The target is an acyl carrier protein from Acidobacteriota.

Target sequence: MEFSSAVEIGKIPELVQEFFQHVLYGEEPVFISDEATIWDVSMSTTEELIKRCSEYYGTTISLEDFNQPLWQLLRQLNNKRGGI

Starting nanobody, numbered sequentially along the chain: QVQLVETGGGLVQAGGSLRLSCATSGFLSDDNNVGWYRQAPGKERELVASILRYGPIKYADSVKGRFTISRDNAKNTISLEMNSLKPDDTAVYYCNIRIRGYNIEENWGQGTQVTVSS

Predicted complex (target, then binder):
């Protein structure tokens, strides 16, 4: 089994693609489960990830935010930029 | 806490080669993401190369085609083979690992100095 569960991440493919294109430059979104965090899909430093999220989404993201499941982080990023 | 020890740095002429090694105190497995980073004086630490558990091997554009990251889980070792070195590669080089779902960003070794003379 390639993933144990991917129901929630599978609902937001556009958000995943956008995030990997603008924050995780050149990383491929493969084998992402609902339990995965950013630490499973990137070796970028925390400082770099915060910077990239601020630059693209216009949102301040904390370490605690990065520790939640990636699908939750992506929905949070999408909601916060829309609520300016 | 995983301990990380980088070795293999030194002074080398431009165009030369070095092989860096990173010894880890914990068991290295395919479940770990691993990476090499570098920090030049006055600059932020930057990711140079990585192996993701599920993903491809990745390199910074500035080192593509010249550097090769590898790991040997049986020896708990992560390596960086550096060829065609340039003065701009001068930096302290660090390795790191990330255990599935965890950020251990504050678990850096002392690094190994690479100095490339023109």
């Amino acid at each position: 089994m390639e993933f144990s569960s991917a129901v929630e991440i599978g609902k937001i493919p556009e958000l995943v693609q956008e995030f990997f294109q603008h924050v995780l430059y050149g990383e491929e979104p493969v084998f992402i489960s609902d339990e995965a965090t950013i630490w499973d899909v990137s070796m970028s430093t925390t400082e770099e990830l915060i910077k990239r999220c601020s630059e693209y989404y216009g949102t301040t993201i904390s370490l605690e935010d990065f520790n939640q499941p990636l699908w939750q982080l992506l929905r949070q990023l999408n909601n916060k930029r829309g609520g300016i | 806490q995983v301990q990380l020890v980088e070795t293999g740095g030194g002074l080398v002429q431009a165009g030369g080669s070095l092989r860096l090694s990173c010894a880890t105190s914990g068991f290295l497995s395919d479940d770990n993401n691993v990476g090499w980073y570098r920090q030049a004086p006055g600059k932020e630490r930057e990711l140079v190369a990585s192996i993701l558990r599920y993903g491809p091997i990745k390199y910074a554009d500035s080192v593509k085609g010249r550097f090769t990251i590898s790991r040997d889980n049986a020896k708990n070792t992560i390596s960086l083979e550096m060829n065609s070195l340039k003065p701009d590669d001068t930096a302290v080089y660090y390795c790191n690992i990330r255990i599935r779902g965890y950020n251990i960003e504050e678990n850096w070794g002392q690094g190994t100095q690479v100095t490339v003379s023109s």

All structures and effects described here are model predictions, untested by experiment.

Grafting P to R at position 56, Y to L at position 59 and Y to E at position 102 onto the starting binder leaves its predicted grip about the same. In CDR2, R56 forms a salt bridge with target E27, where proline had no stable contact. L59 and E102 hold nothing, and binder N103 leaves target W39, so gains and losses may cancel. The starting design remains the incumbent, the best so far.

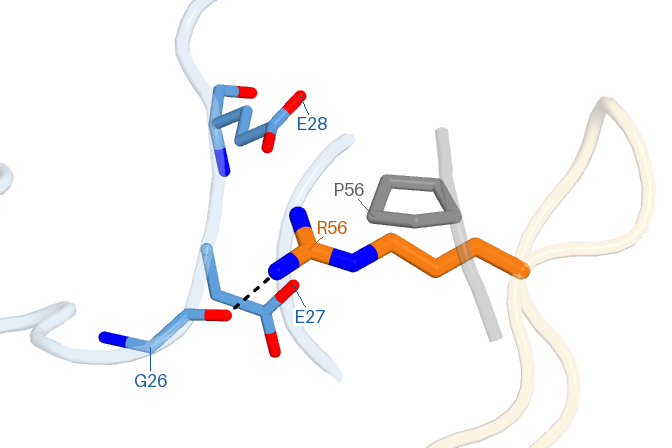
P to R at position 56, with the old side chain in gray, the new in orange, and target G26, E27 and E28 in blue. Here and below, any dashes link polar atoms that lie close in one sampled model; only those that persist from model to model count as bonds in the text.

Taken alone, Y to L at position 59 is flagged as probably neutral for predicted affinity. Neither side chain engages the target consistently, although binder K58 loses its hydrogen bond to the backbone of target G26. The change is set aside.

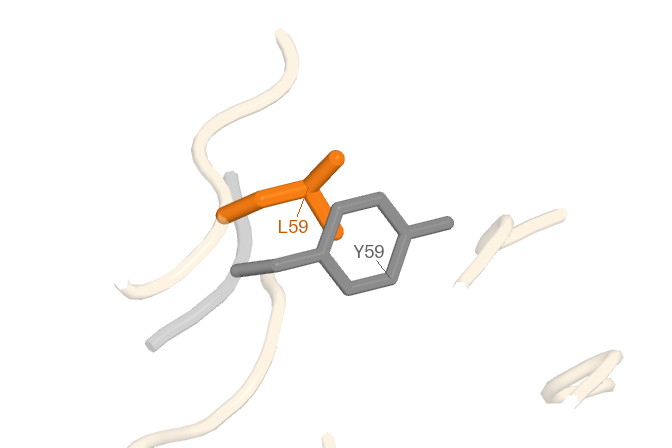
Y to L at position 59, with no target residue near enough to draw.

Should the binder take V to M at position 34, R to S at position 98 and N to W at position 103, recognition is expected to continue much as before. Shortening CDR3 residue 98 sacrifices hydrogen bonds to the backbone of target S42 and S44, but the broad ring of W103 lies against target W39 and M43, perhaps compensating. M34, like valine, only grazes target M43. The incumbent stays.

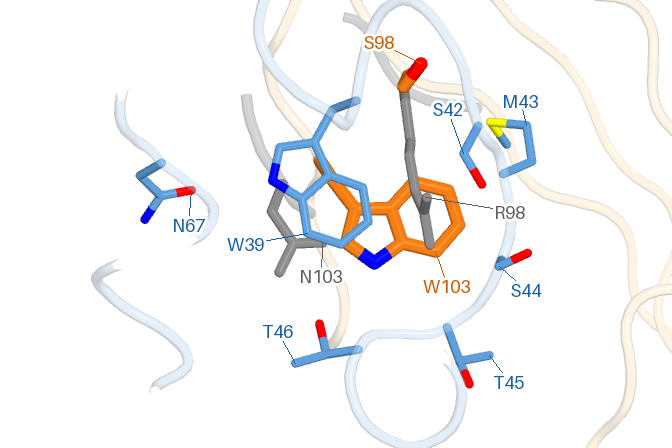
N to W at position 103 and R to S at position 98, near target W39, S42, M43 and S44.

For V to A at position 34, R to P at position 53 and R to F at position 100, the predicted verdict is unfavorable. The mutant cannot be placed reliably on the target and is dropped. Both arginines lay at the fringe of target D40, so losing positive charge there may matter, but no single change can be blamed.

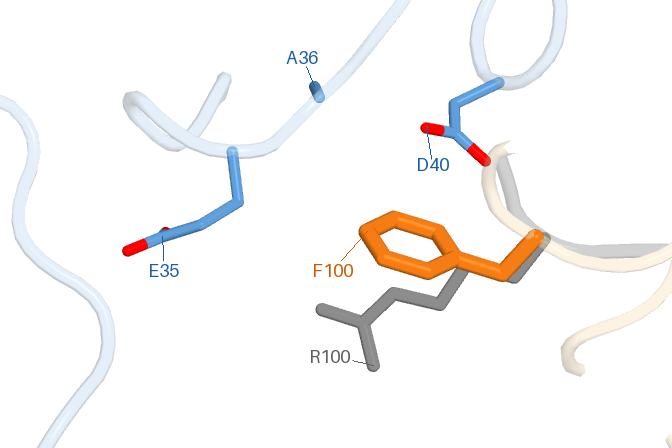
R to F at position 100, with target E35, A36 and D40.

The mutant with N to D at position 33, S to H at position 50 and Y to W at position 54 is predicted to bind worse than the incumbent. It too lacks a dependable binding geometry and is discarded. Binder N33 hydrogen-bonded to the backbone of target W39 and D40, and S50 rested against target M43. An acid near D40 or a ring crowding M43 could be responsible.

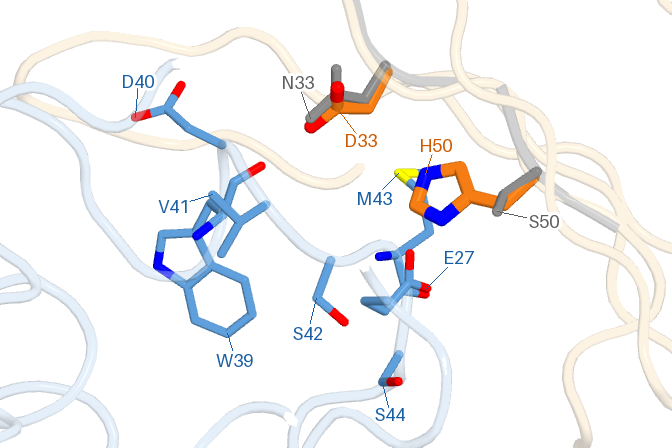
N to D at position 33 and S to H at position 50, overlaid on the earlier pose near target W39, D40 and M43.

Together, P to R at position 56, K to E at position 58 and N to L at position 103 strengthen predicted binding. L103 gives up asparagine's hydrogen bond to target T46, but settles against target W39 and L63 and bonds through its backbone to target N67. Leucine plausibly suits those nonpolar neighbors. R56 only brushes target E27, and E58 loses lysine's contacts with target G26 and E27. Credit cannot be divided, and all three enter the new incumbent.

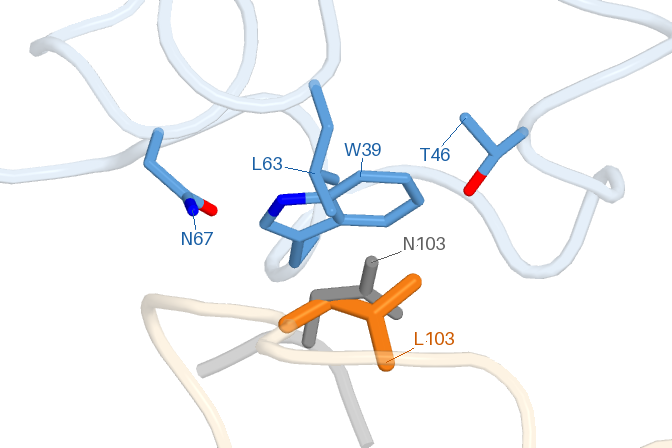
N to L at position 103, among target W39, T46, L63 and N67.

Grafting Y to L at position 59 onto this incumbent improves its modelled grip, and the change is kept. Leucine itself merely skims target Y25, but the binder shifts: framework L47 now meets target S44 and forms a backbone hydrogen bond with target E48. The benefit appears indirect and, since the same change was neutral earlier, dependent on the surrounding sequence.

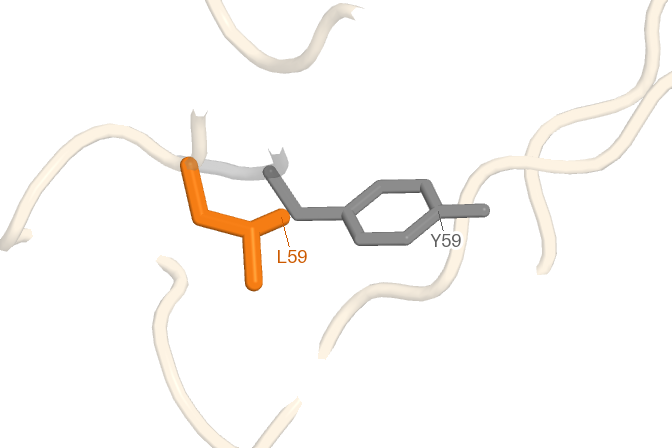
Y to L at position 59, with no target residue within drawing range.

The combination of N to Q at position 33, E to K at position 58 and L to Y at position 59 is flagged for a large predicted affinity loss. In the shifted incumbent, E58 lies against target Y25 and hydrogen-bonds to target S42 and the M43 backbone. K58 instead forms a salt bridge with target E27, the binder moves again, and its L47 loses target S44 and E48. Q33 gains a bond to the target W39 backbone, but the new pairings apparently cannot replace the old network. The mutant is rejected.

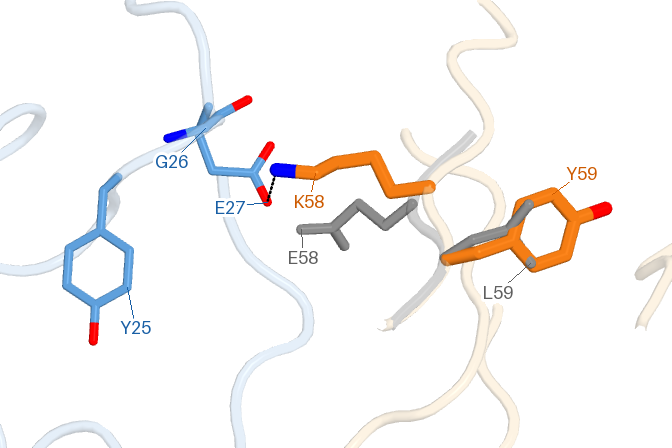
E to K at position 58 and L to Y at position 59, with the old binder overlaid on the new pose near target Y25, G26 and E27.

Should CDR1 take N to D at position 32 and N to Q at position 33, recognition is predicted to improve. The longer amide of Q33 reaches the backbone of target W39 while preserving contact with M43. Binder L52 also gains target M43, and binder R53 forms a salt bridge with target D40. D32 has no lasting contact, though an indirect contribution is possible. Both changes are carried forward.

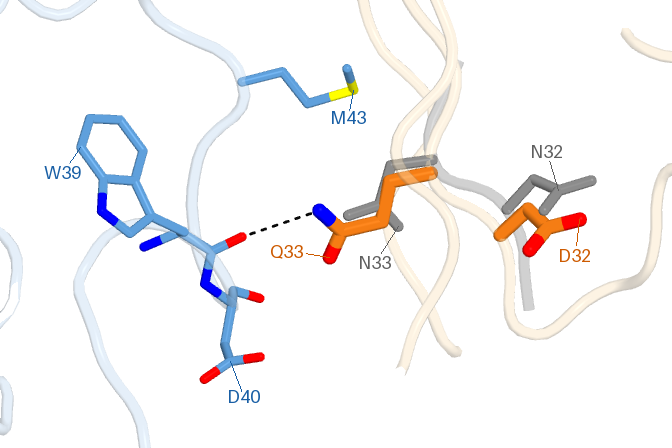
N to Q at position 33 and N to D at position 32, near target W39, D40 and M43.

For D to S at position 30, Y to E at position 102 and I to P at position 104, the computed verdict is favorable. Proline rests against target W39, which isoleucine did not hold, and binder L103 gains packing on target N67. The proline ring may both cover the tryptophan and stiffen CDR3. S30 and E102 make little or no contact, but all three changes join the incumbent.

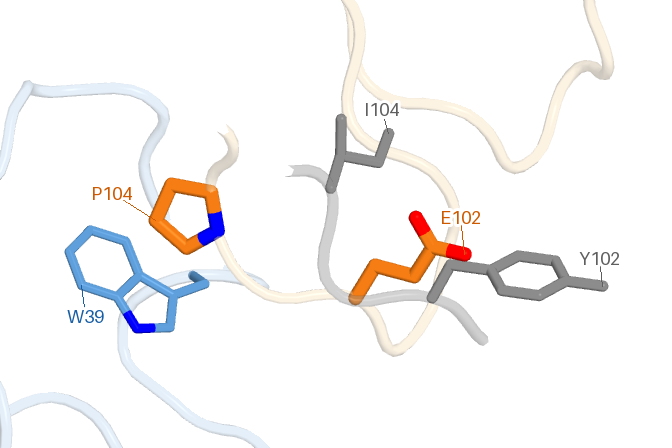
I to P at position 104 and Y to E at position 102 near target W39, with the old binder overlaid on the new pose.

The mutant with E to P at position 58, L to I at position 59 and N to Q at position 96 is predicted to bind far worse. Proline cannot supply glutamate's hydrogen bonds to target S42 and M43, I59 makes no stable contact, and binder L47 again releases target S44 and E48. Residue 96 stays marginal to target M43, so the CDR2 changes are the likelier cause. None is kept.

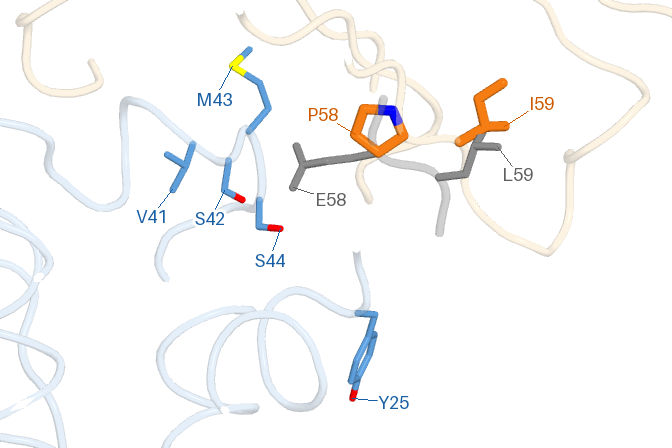
E to P at position 58 and L to I at position 59, near target Y25, S42 and M43.

Restoring Q to N at position 33, R to P at position 56 and L to Y at position 59 greatly weakens predicted binding. R56 by now hydrogen-bonds to the backbone of target E27 and V41 and leans on target P29; proline does none of this. N33 preserves glutamine's contacts, but binder E58 loses its bond to target S42, and binder L47 its bond to target E48. The damage seems to center on CDR2, and the incumbent stands.

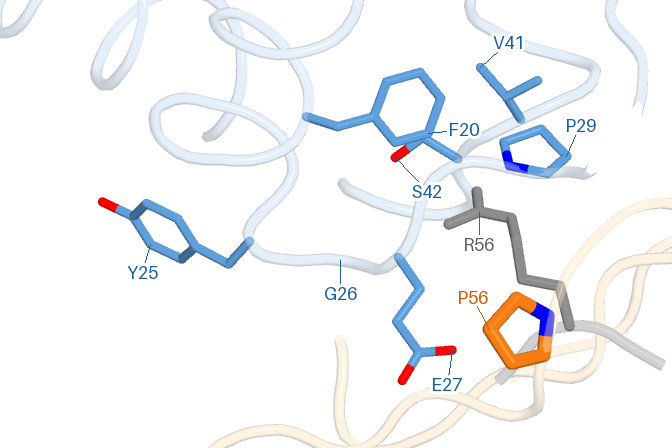
R to P at position 56, near target E27, P29 and V41.

Grafting I to N at position 57 and G to N at position 101 leaves the predicted grip essentially unchanged. Residue 57 only skirts target G26 in either form, and residue 101 stays unengaged, so the new amides appear to lack partners. Neither is retained.

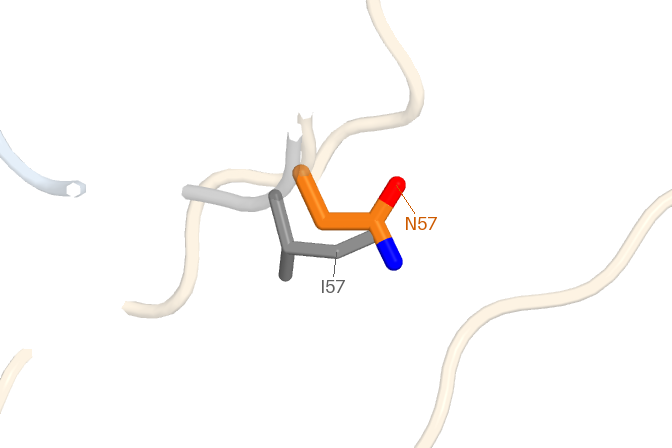
I to N at position 57, with no target residue close enough to show.

The set Q to H at position 33, R to Y at position 53 and R to Y at position 56 is flagged as roughly neutral for computed affinity. The bond from binder residue 33 to target W39 and the salt bridge from 53 to target D40 disappear. However, Y56 keeps a hydrogen bond to the target E27 backbone and spreads across E27, E28 and P29, while binder Y54 bonds to the target D40 backbone. These exchanges may balance, and the incumbent stays.

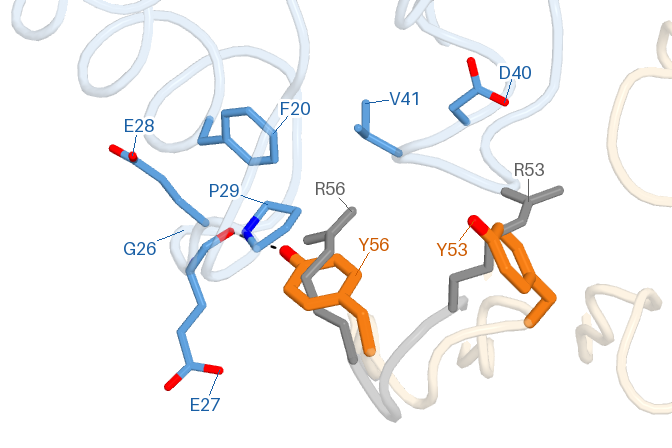
R to Y at positions 56 and 53, near target E27, E28, P29 and D40.

Should G to S at position 35 be made, recognition is expected to deteriorate sharply. No reliable complex emerges from this single CDR1 change. Glycine sits at the edge of target M43, so even a small side chain may crowd the methionine or disturb the binder's local structure. Glycine is retained.

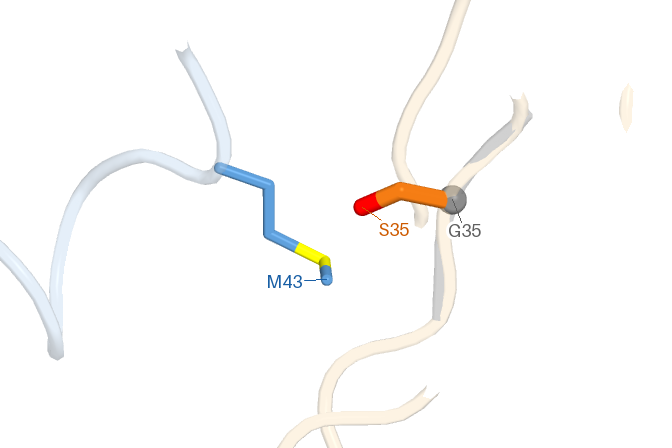
G to S at position 35, overlaid on the earlier pose beside target M43.

For R to I at position 56, E to K at position 58 and L to Y at position 59, the predicted verdict is strongly unfavorable. I56 keeps contact with target P29, but its side chain cannot hydrogen-bond. K58 trades target Y25, S42 and M43 for a bond to the target L24 backbone, and binder L47 once more loses target S44 and E48. Every mutant that replaces L59 breaks that bond to E48, though each carries other changes. This one is also dropped.

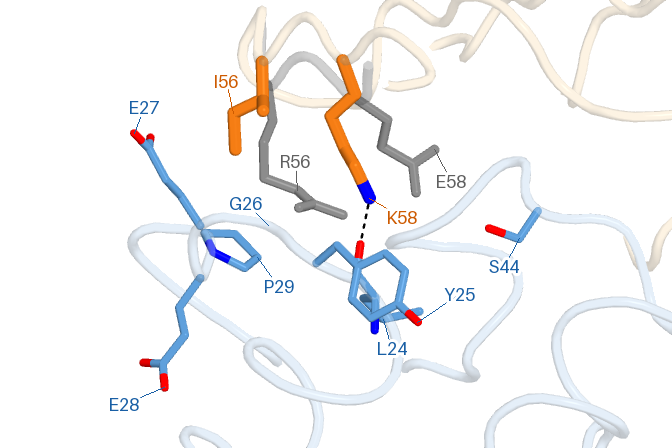
E to K at position 58 and R to I at position 56, near target L24, Y25, E27 and P29.

The mutant with R to T at position 53, N to T at position 96 and L to P at position 103 is predicted to bind far worse, with no trustworthy placement. It removes the side chains that paired with target D40 and rested on target N67. Since an earlier mutant tolerated losing R53, distortion of CDR3 is a plausible but unproven cause. The incumbent is retained.

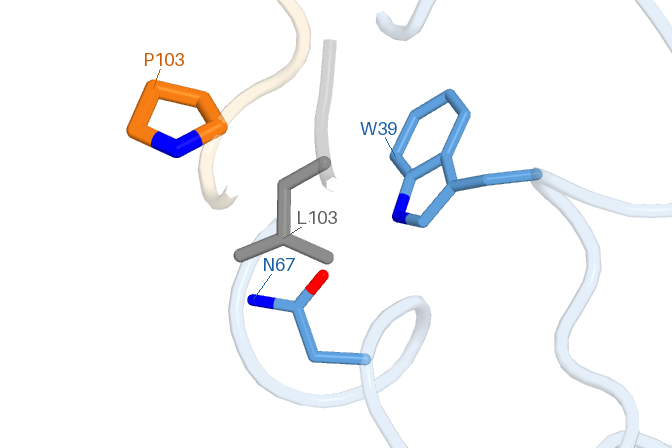
L to P at position 103, near target W39 and N67.

The best design is therefore the incumbent that last gained S30, E102 and P104. It has a confidently modelled interface and is predicted to bind far better than the starting nanobody.

Final sequence: QVQLVETGGGLVQAGGSLRLSCATSGFLSSDDQVGWYRQAPGKERELVASILRYGRIELADSVKGRFTISRDNAKNTISLEMNSLKPDDTAVYYCNIRIRGELPEENWGQGTQVTVSS

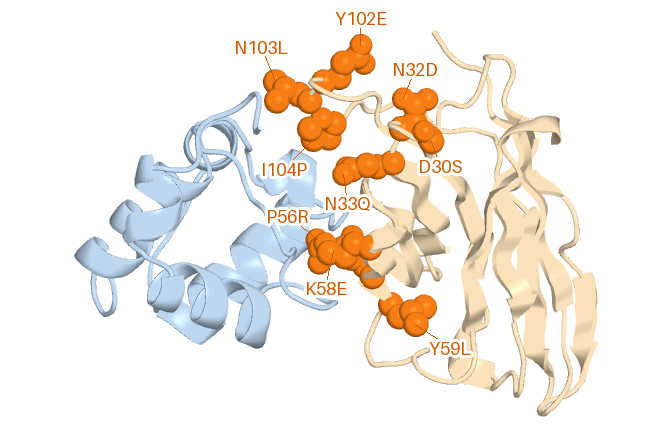
The final complex, with the target in pale blue, the binder in pale orange, and side chains that differ from the start as orange spheres.

The predictions favor a binder that surrounds target M43 and covers target W39. Binder Q33, Y37, L47, S50, L52 and R98 supply packing or backbone hydrogen bonds around these residues, with compact, nonpolar P104 on W39 and L103 beside target N67. In CDR2, they favor a long hydrogen-bond donor at 56, arginine or possibly tyrosine, and glutamate at 58 to accept bonds from the target's S42–M43 loop. Leucine at 59 helps in this setting, apparently by permitting a pose in which binder L47 reaches target E48. The salt bridge from binder R53 to target D40 seems replaceable.

They argue against adding a side chain at 35 and, less certainly because the changes came in groups, against proline at 53, 56, 58 or 103 and returning to lysine at 58 or tyrosine at 59. Although the target is acidic, adding positive charge does not guarantee a predicted gain: hydrogen bonds to its backbone and a close fit appear to matter more.